# Reviewing a minibinder for an SgcJ/EcaC family oxidoreductase

The binder covers a largely nonpolar surface on an SgcJ/EcaC family oxidoreductase from Pseudonocardia sp., formed by several strands, their connecting loops and neighbouring helices. The binder has 87 residues, and its third helix lies across this surface.

Target sequence: MTHPRAAKDADVDEIRRIVADIETGFNTKDGELTVRHFAEDGWSIGVTGVRVAGREALLDAHRTALAGPLRDQYARYRVGEIAFLRPDVAIAQKYAFATDPQGRPIELDHTMIALYVLVKDGGRWQVAARQNTMAPR

Starting binder: SRRERELKHLLRIVRREIREVREALKTATGEERKKLNENLEFLEEMERILERALRRERAGLSDSEDSRKFFYAAVGIDYYLAFRQRR

Computed backbone of the complex, before any changes:
């Protein structure tokens, strides 16, 4: 049996790993990895307000984009606040920063931020929803 | 329809971005110019996809392939806006 704090630490670590996998998928152009942790019926709304619903639709869109026009784009993600609304429901902030292929920052006057809604199901955290927003730096 | 409004919305964004890239190209050289030309190629492809999808939506001819291409464009534009470089 784990103490509540230790269980929370493990949940935080898993959520950070989910975001890290998405970063790795983006940087290595692995579309499957970018959506691996999405719930089957999870969805994403982009900075334009258009919703893509379902892990399969997201996978198809990500693979096509990463193989084409995004093949030379790289990013570093930083996880901000993680809040547990319930033991099995979390929200997390993510900041995305452009980099070169070696991970060196490219200074832009904007950044994309994301809100993730995550649900723990069957002992595993999954992304139920993501909302992207463009913000000035 | 909702899809028609979404298509018009994305087209407006893409066309604005094309104008901005073309303006930047007037004075760009070297590596900056190469990146701007790659951006323009991407944006022009997005424009063609969205224009075709809008025509088909208005004609009542949209199908599952049109939806797949629309979602590809939505994701592609999303990341383009996030990481685009300008002069």
């Amino acid at each position: 049996m784990t103490h509540p704090r230790a269980a929370k630490d493990a949940d935080v670590d898993e959520i950070r790993r989910i975001v890290a996998d998405i970063e790795t998928g983006f940087n290595t152009k692995d579309g499957e990895l970018t959506v691996r942790h999405f719930a089957e019926d999870g969805w994403s709304i982009g900075v334009t307000g258009v919703r893509v619903a379902g892990r399969e639709a997201l996978l198809d869109a990500h693979r096509t984009a990463l193989a084409g026009p995004l093949r030379d784009q790289y990013a570093r993600y930083r996880v901000g606040e993680i809040a547990f609304l319930r033991p099995d429901v979390a929200i997390a902030q993510k900041y995305a920063f452009a980099t070169d292929p070696q991970g060196r920052p490219i200074e832009l006057d904007h950044t994309m931020i994301a809100l993730y809604v995550l649900v723990k199901d069957g002992g595993r955290w999954q992304v139920a929803a993501r909302q992207n927003t463009m913000a000035p730096r | 329809s909702r899809r028609e409004r979404e298509l018009k919305h994305l087209l407006r964004i893409v066309r604005r971005e094309i104008r901005e890239v073309r303006e930047a190209l007037k004075t760009a050289t070297g590596e900056e110019r190469k990146k701007l030309n790659e951006n323009l190629e991407f944006l022009e492809e997005m424009e063609r996809i969205l224009e075709r999808a809008l025509r088909r939506e208005r004609a009542g001819l949209s199908d599952s392939e049109d939806s797949r291409k629309f979602f590809y464009a939505a994701v592609g534009i999303d990341y383009y806006l996030a990481f685009r470089q300008r002069r």

All structures and binding effects here are computed and would need experiments to confirm them. Each variant makes a single edit to the current lead, which at first is the starting binder.

## The target's T48 loop and adjoining helix

After D78L, predicted affinity for the target is far lower. The binder's D78 rests on target G46 and hydrogen-bonds to the V47 backbone and to N132. Leucine cannot make these side-chain bonds, which probably explains why no reliable bound arrangement emerges.

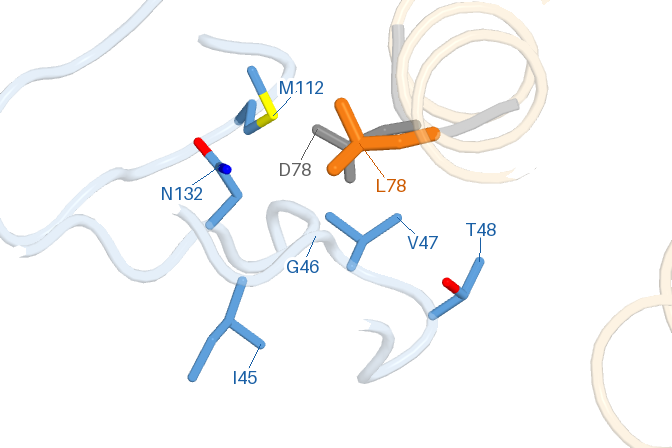
D78L near target G46, V47 and N132, with the old side chain in gray, the new one in orange and target residues in blue. Throughout, dashed lines are the polar contacts of just the one model drawn; the text counts only contacts that most of the models share.

With L10Q, the binder's predicted affinity falls sharply. Leucine, on the first helix, sits against target T48 and V50. Glutamine still reaches V50 and hydrogen-bonds to T48, but the binder shifts position. The new bond appears to be a poor exchange for nonpolar packing.

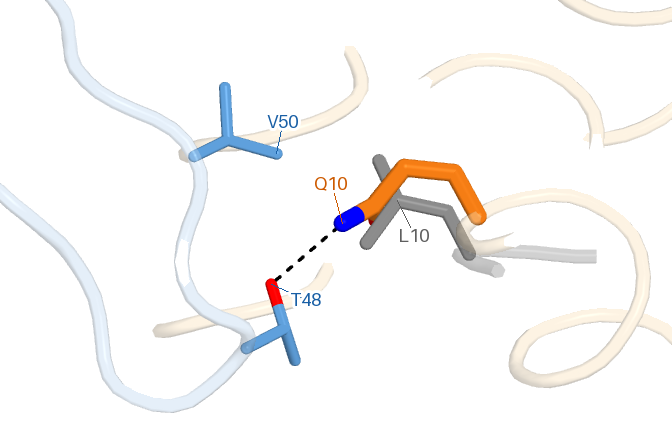
L10Q beside target T48 and V50.

V75A modifies the binder's third helix, and modelled affinity drops steeply. Valine touches target A61 and H62, whereas alanine reaches only A61. Binder Y72 also loses target A65, and binder Y79 loses target M112, suggesting that valine helps seat this whole stretch.

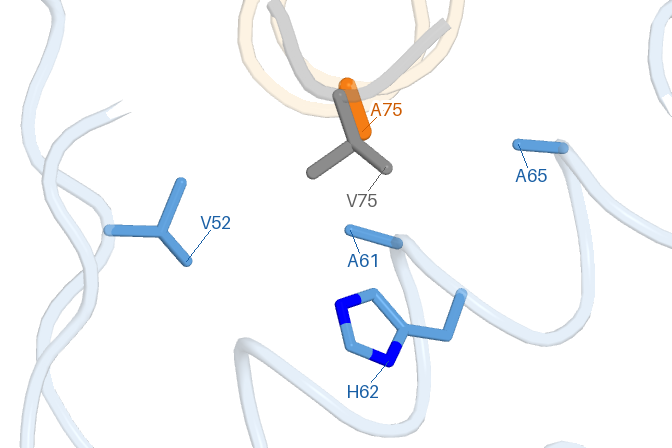
V75A with target V52, A61, H62 and A65.

## The strands around target M112 and V52

It seems that A82F, placed in the current lead, is highly favorable to predicted binding. Alanine touches target M112 and makes a backbone hydrogen bond to H110. Phenylalanine keeps both and extends to target A96, F97, A98 and T111, apparently filling space that alanine leaves empty. Next to it, binder F83 trades target A75 for L70 and Q73. A82F is carried forward.

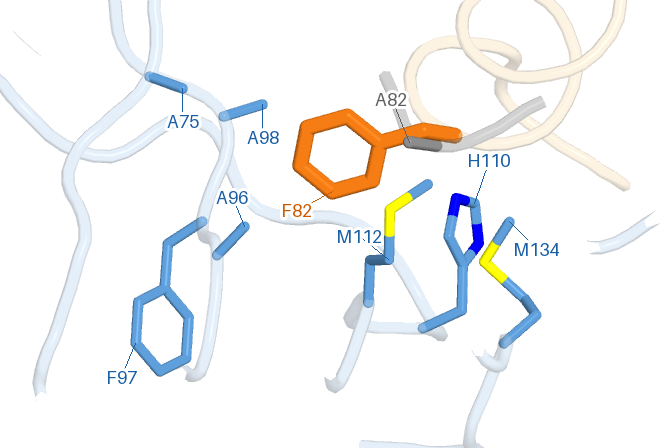
A82F among target A96, F97, A98, H110 and M112.

With F71D in place, predicted binding rises. Phenylalanine lies against target V52 and A57, while aspartate keeps only V52, and binder A74 loses target V50. These losses do not explain the gain, although the site may be exposed enough to suit a small, charged residue. F71D joins A82F in the current lead.

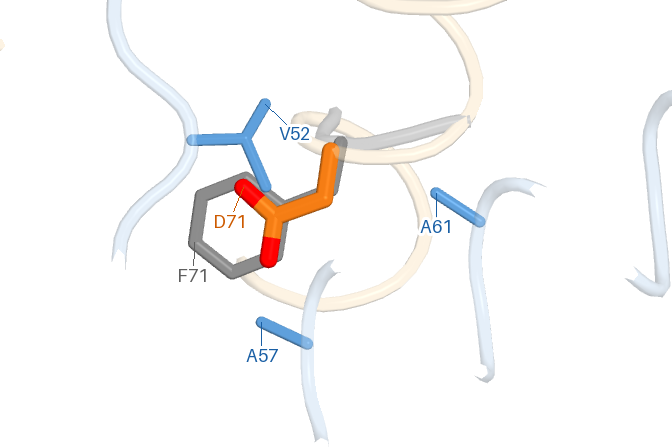
F71D with target V52, A57 and A61.

## Around target D72, V47 and H110

If E38K is applied, binding is expected to stay about flat. The binder's glutamate has no persistent partner on the target. Lysine forms a salt bridge with target D72 but also approaches the positive target R71, so the effects may cancel. The edit is not kept.

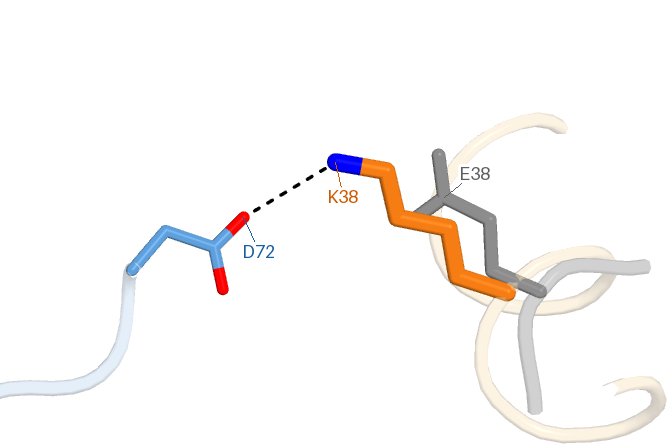
E38K beside target D72.

After S67A, computed affinity is essentially the same. Neither serine nor alanine makes lasting contact with the target, so the hydroxyl seems dispensable. The current lead keeps serine.

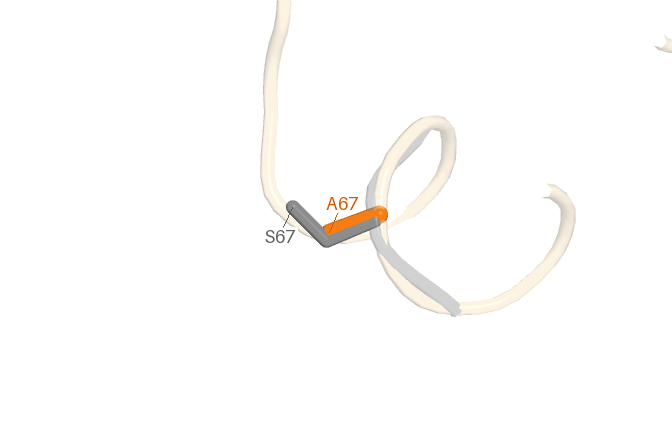
S67A, with no target residue close enough to be drawn.

With L81M, predicted affinity stays about where it was. Both side chains rest on target V47, which seems to accept branched leucine and flexible methionine equally well. Leucine is retained.

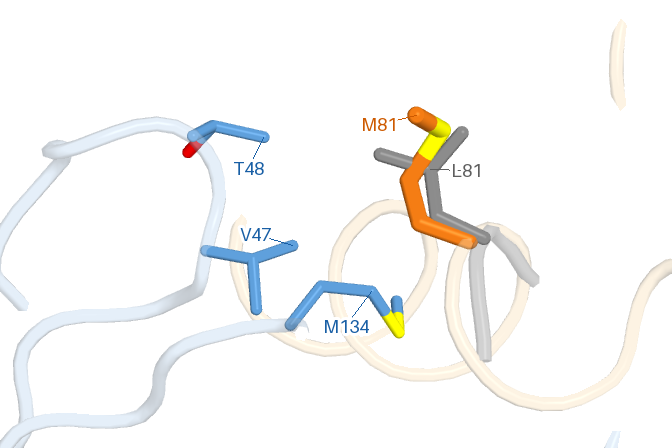
L81M with target V47, T48 and M134.

R84I alters the binder's tail, and modelled affinity holds roughly steady. Arginine and isoleucine each only graze target L108 and H110, leaving little for a nonpolar replacement to gain. Binder F82 loses target T111 and M134, which it also reaches in the current lead, at no evident cost. Arginine stays.

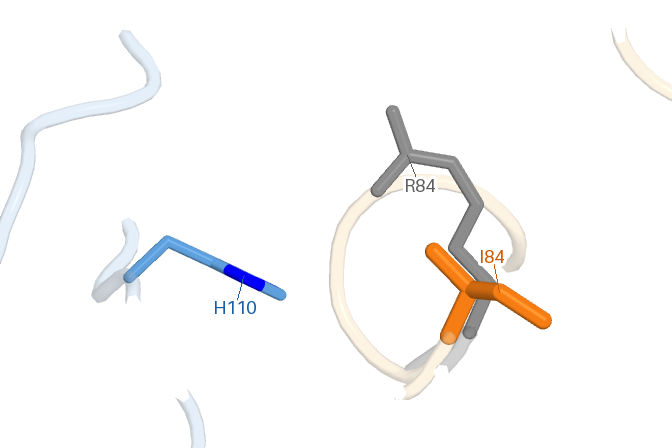
R84I near target H110.

K35Q appears inconsequential for predicted binding. Lysine brushes target Q73, and glutamine has no regular contact, so that light touch probably contributes little. The current lead is unchanged.

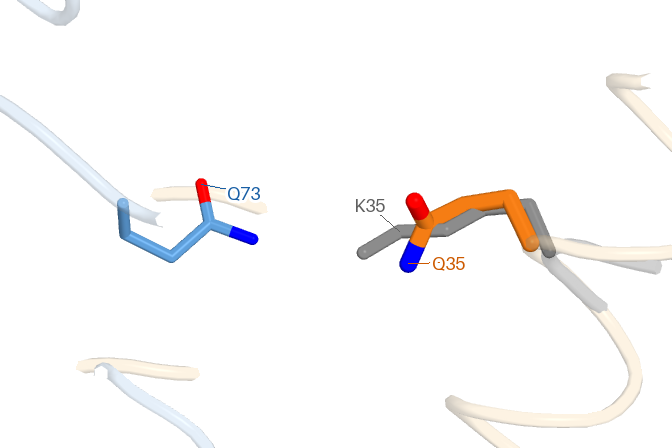
K35Q near target Q73.

## The sheet and the patch at target F26

With F82A in place, predicted binding falls. This reversal keeps the backbone bond to target H110 and the contact with M112, but gives up A96, F97, A98, T111 and M134. Binder F83 also moves off target L70, Q73 and Y74. The result supports the value of a large ring at 82 even with D71 present, and F82 stays.

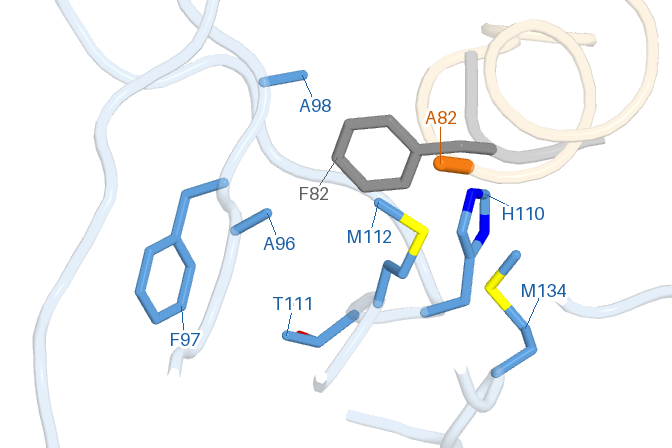
F82A with target A96, F97, A98, T111, M112 and M134.

If F83A is applied, binding is predicted to go down sharply. The ring nestles among target F26, L70, Q73, Y74 and A98, and alanine holds none of them. The binder shifts, and its F82 loses the backbone bond to target H110. F83 thus seems to anchor this end of the helix, and it is retained.

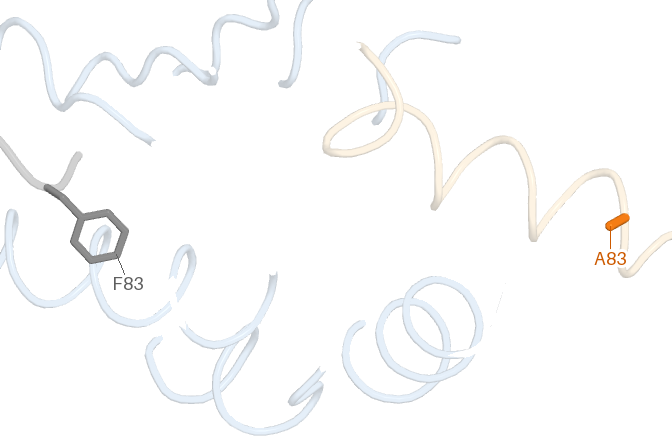
F83A, with the old binder laid onto the new pose and no target residue close enough to be drawn.

After Y79M, expected affinity is much the same. Tyrosine contacts target F26 and L70, while methionine contacts L70 and M112. One nonpolar contact seems to stand in for another, with no need for a ring or hydroxyl. The current lead keeps tyrosine.

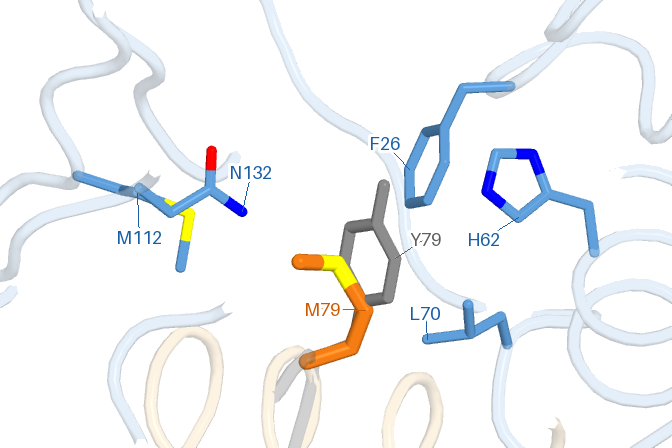
Y79M among target F26, H62, L70 and M112.

## From target A57 to Q73

With R68V, predicted affinity falls steeply, and the binder has no dependable placement. Arginine forms a salt bridge with target D60 in the starting design but only skims it in the current lead, so contacts alone do not explain so large a loss. Losing a positive charge near D60, or putting a β-branched residue in the helix, could contribute.

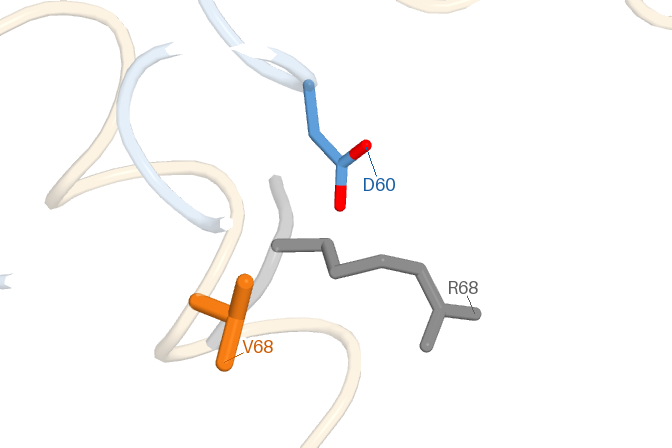
R68V near target D60, with the variant laid onto the earlier design's pose.

The binder is modified by Y72L, and its computed affinity falls. Tyrosine spans target T64, A65 and P69, whereas leucine sits over D60, A61 and T64. Binder R68 regains its salt bridge to target D60, but this apparently cannot replace the ring's reach toward the loop. Tyrosine stays.

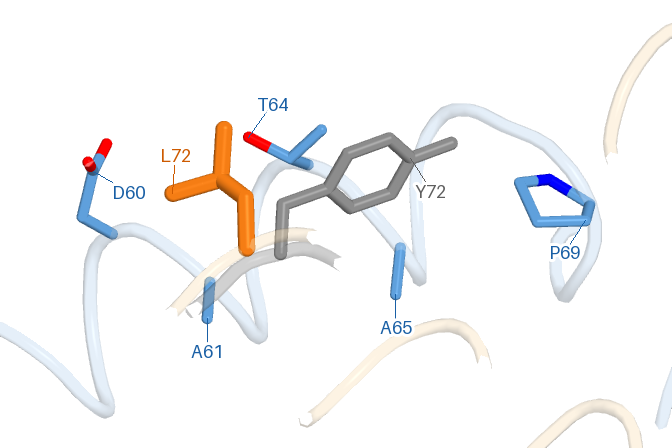
Y72L with target D60, A61, T64, A65 and P69.

It seems that D71I is unfavorable to predicted binding. Isoleucine keeps target V52 and restores the A57 contact that phenylalanine makes, while binder V75 loses target H62. Both nonpolar residues fare worse than aspartate, suggesting that added nonpolar bulk is unhelpful here. D71 is kept.

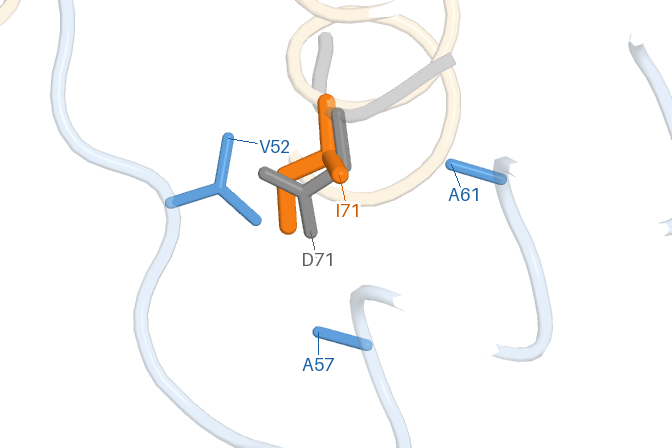
D71I with target V52, A57 and A61.

With K35A in place, modelled binding stays about level. The faint contact with target Q73 disappears, as it does with glutamine, and binder Y79 gains a hydrogen bond to target H62 without a clear benefit. Lysine remains, though its charge and length seem unimportant.

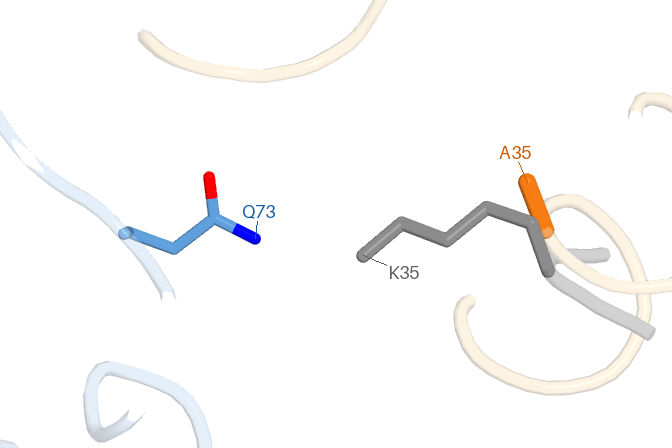
K35A near target Q73.

If F42W is applied, binding is expected to stay roughly flat. Either ring lies on target P69, and the larger one finds no further partner. Binder R68 pairs with target D60 and binder Y79 bonds to target H62, again without a clear gain. The edit is not adopted.

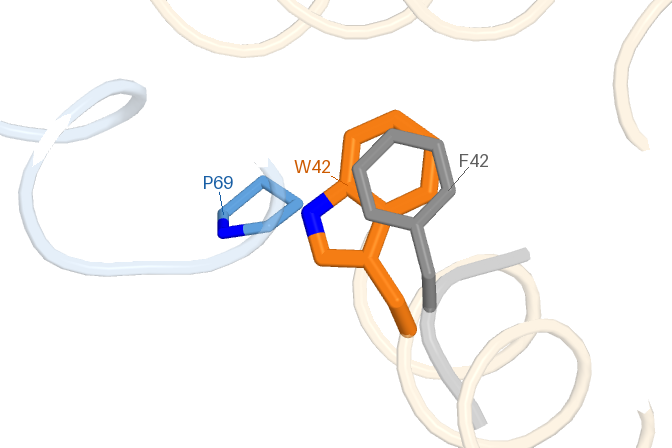
F42W against target P69.

## The complex as a whole

The best design carries A82F and F71D. It is predicted to bind far better than the starting binder, with a confidently modelled interface.

Final binder: SRRERELKHLLRIVRREIREVREALKTATGEERKKLNENLEFLEEMERILERALRRERAGLSDSEDSRKFDYAAVGIDYYLFFRQRR

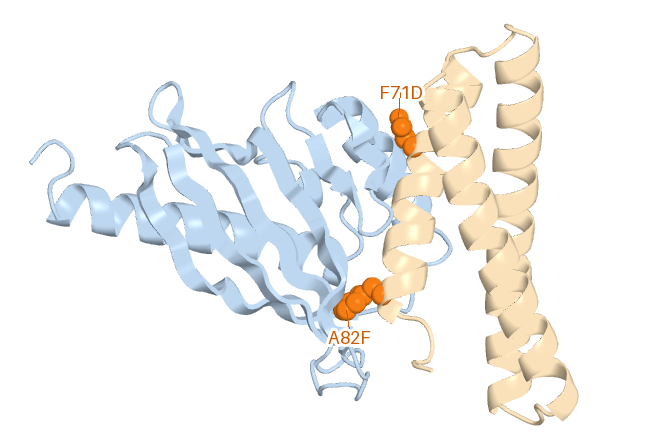
The final complex, with the target in pale blue, the binder in pale orange and the side chains that differ from the start as orange spheres.

## What this target wants

The predictions favor adjacent aromatic rings at binder positions 82 and 83, the first on the target's sheet around A96 and M112, the second by target F26 and L70. They also favor D78 for its hydrogen bonds to target V47 and N132. Nonpolar packing comes from binder L10 on target T48 and V50, binder V75 on target A61 and H62, and binder Y72 reaching toward target P69. Arginine is preferred to valine at binder position 68, and aspartate to phenylalanine or isoleucine at 71, though the reasons are less clear.

Binder positions 35, 38, 42, 67, 79, 81 and 84 tolerate the edits tried. The predictions argue against shrinking the side chains at 72, 75, 82 or 83, placing leucine at 78, or placing glutamine at 10. An extra salt bridge or hydrogen bond does not by itself signal better predicted binding on this surface.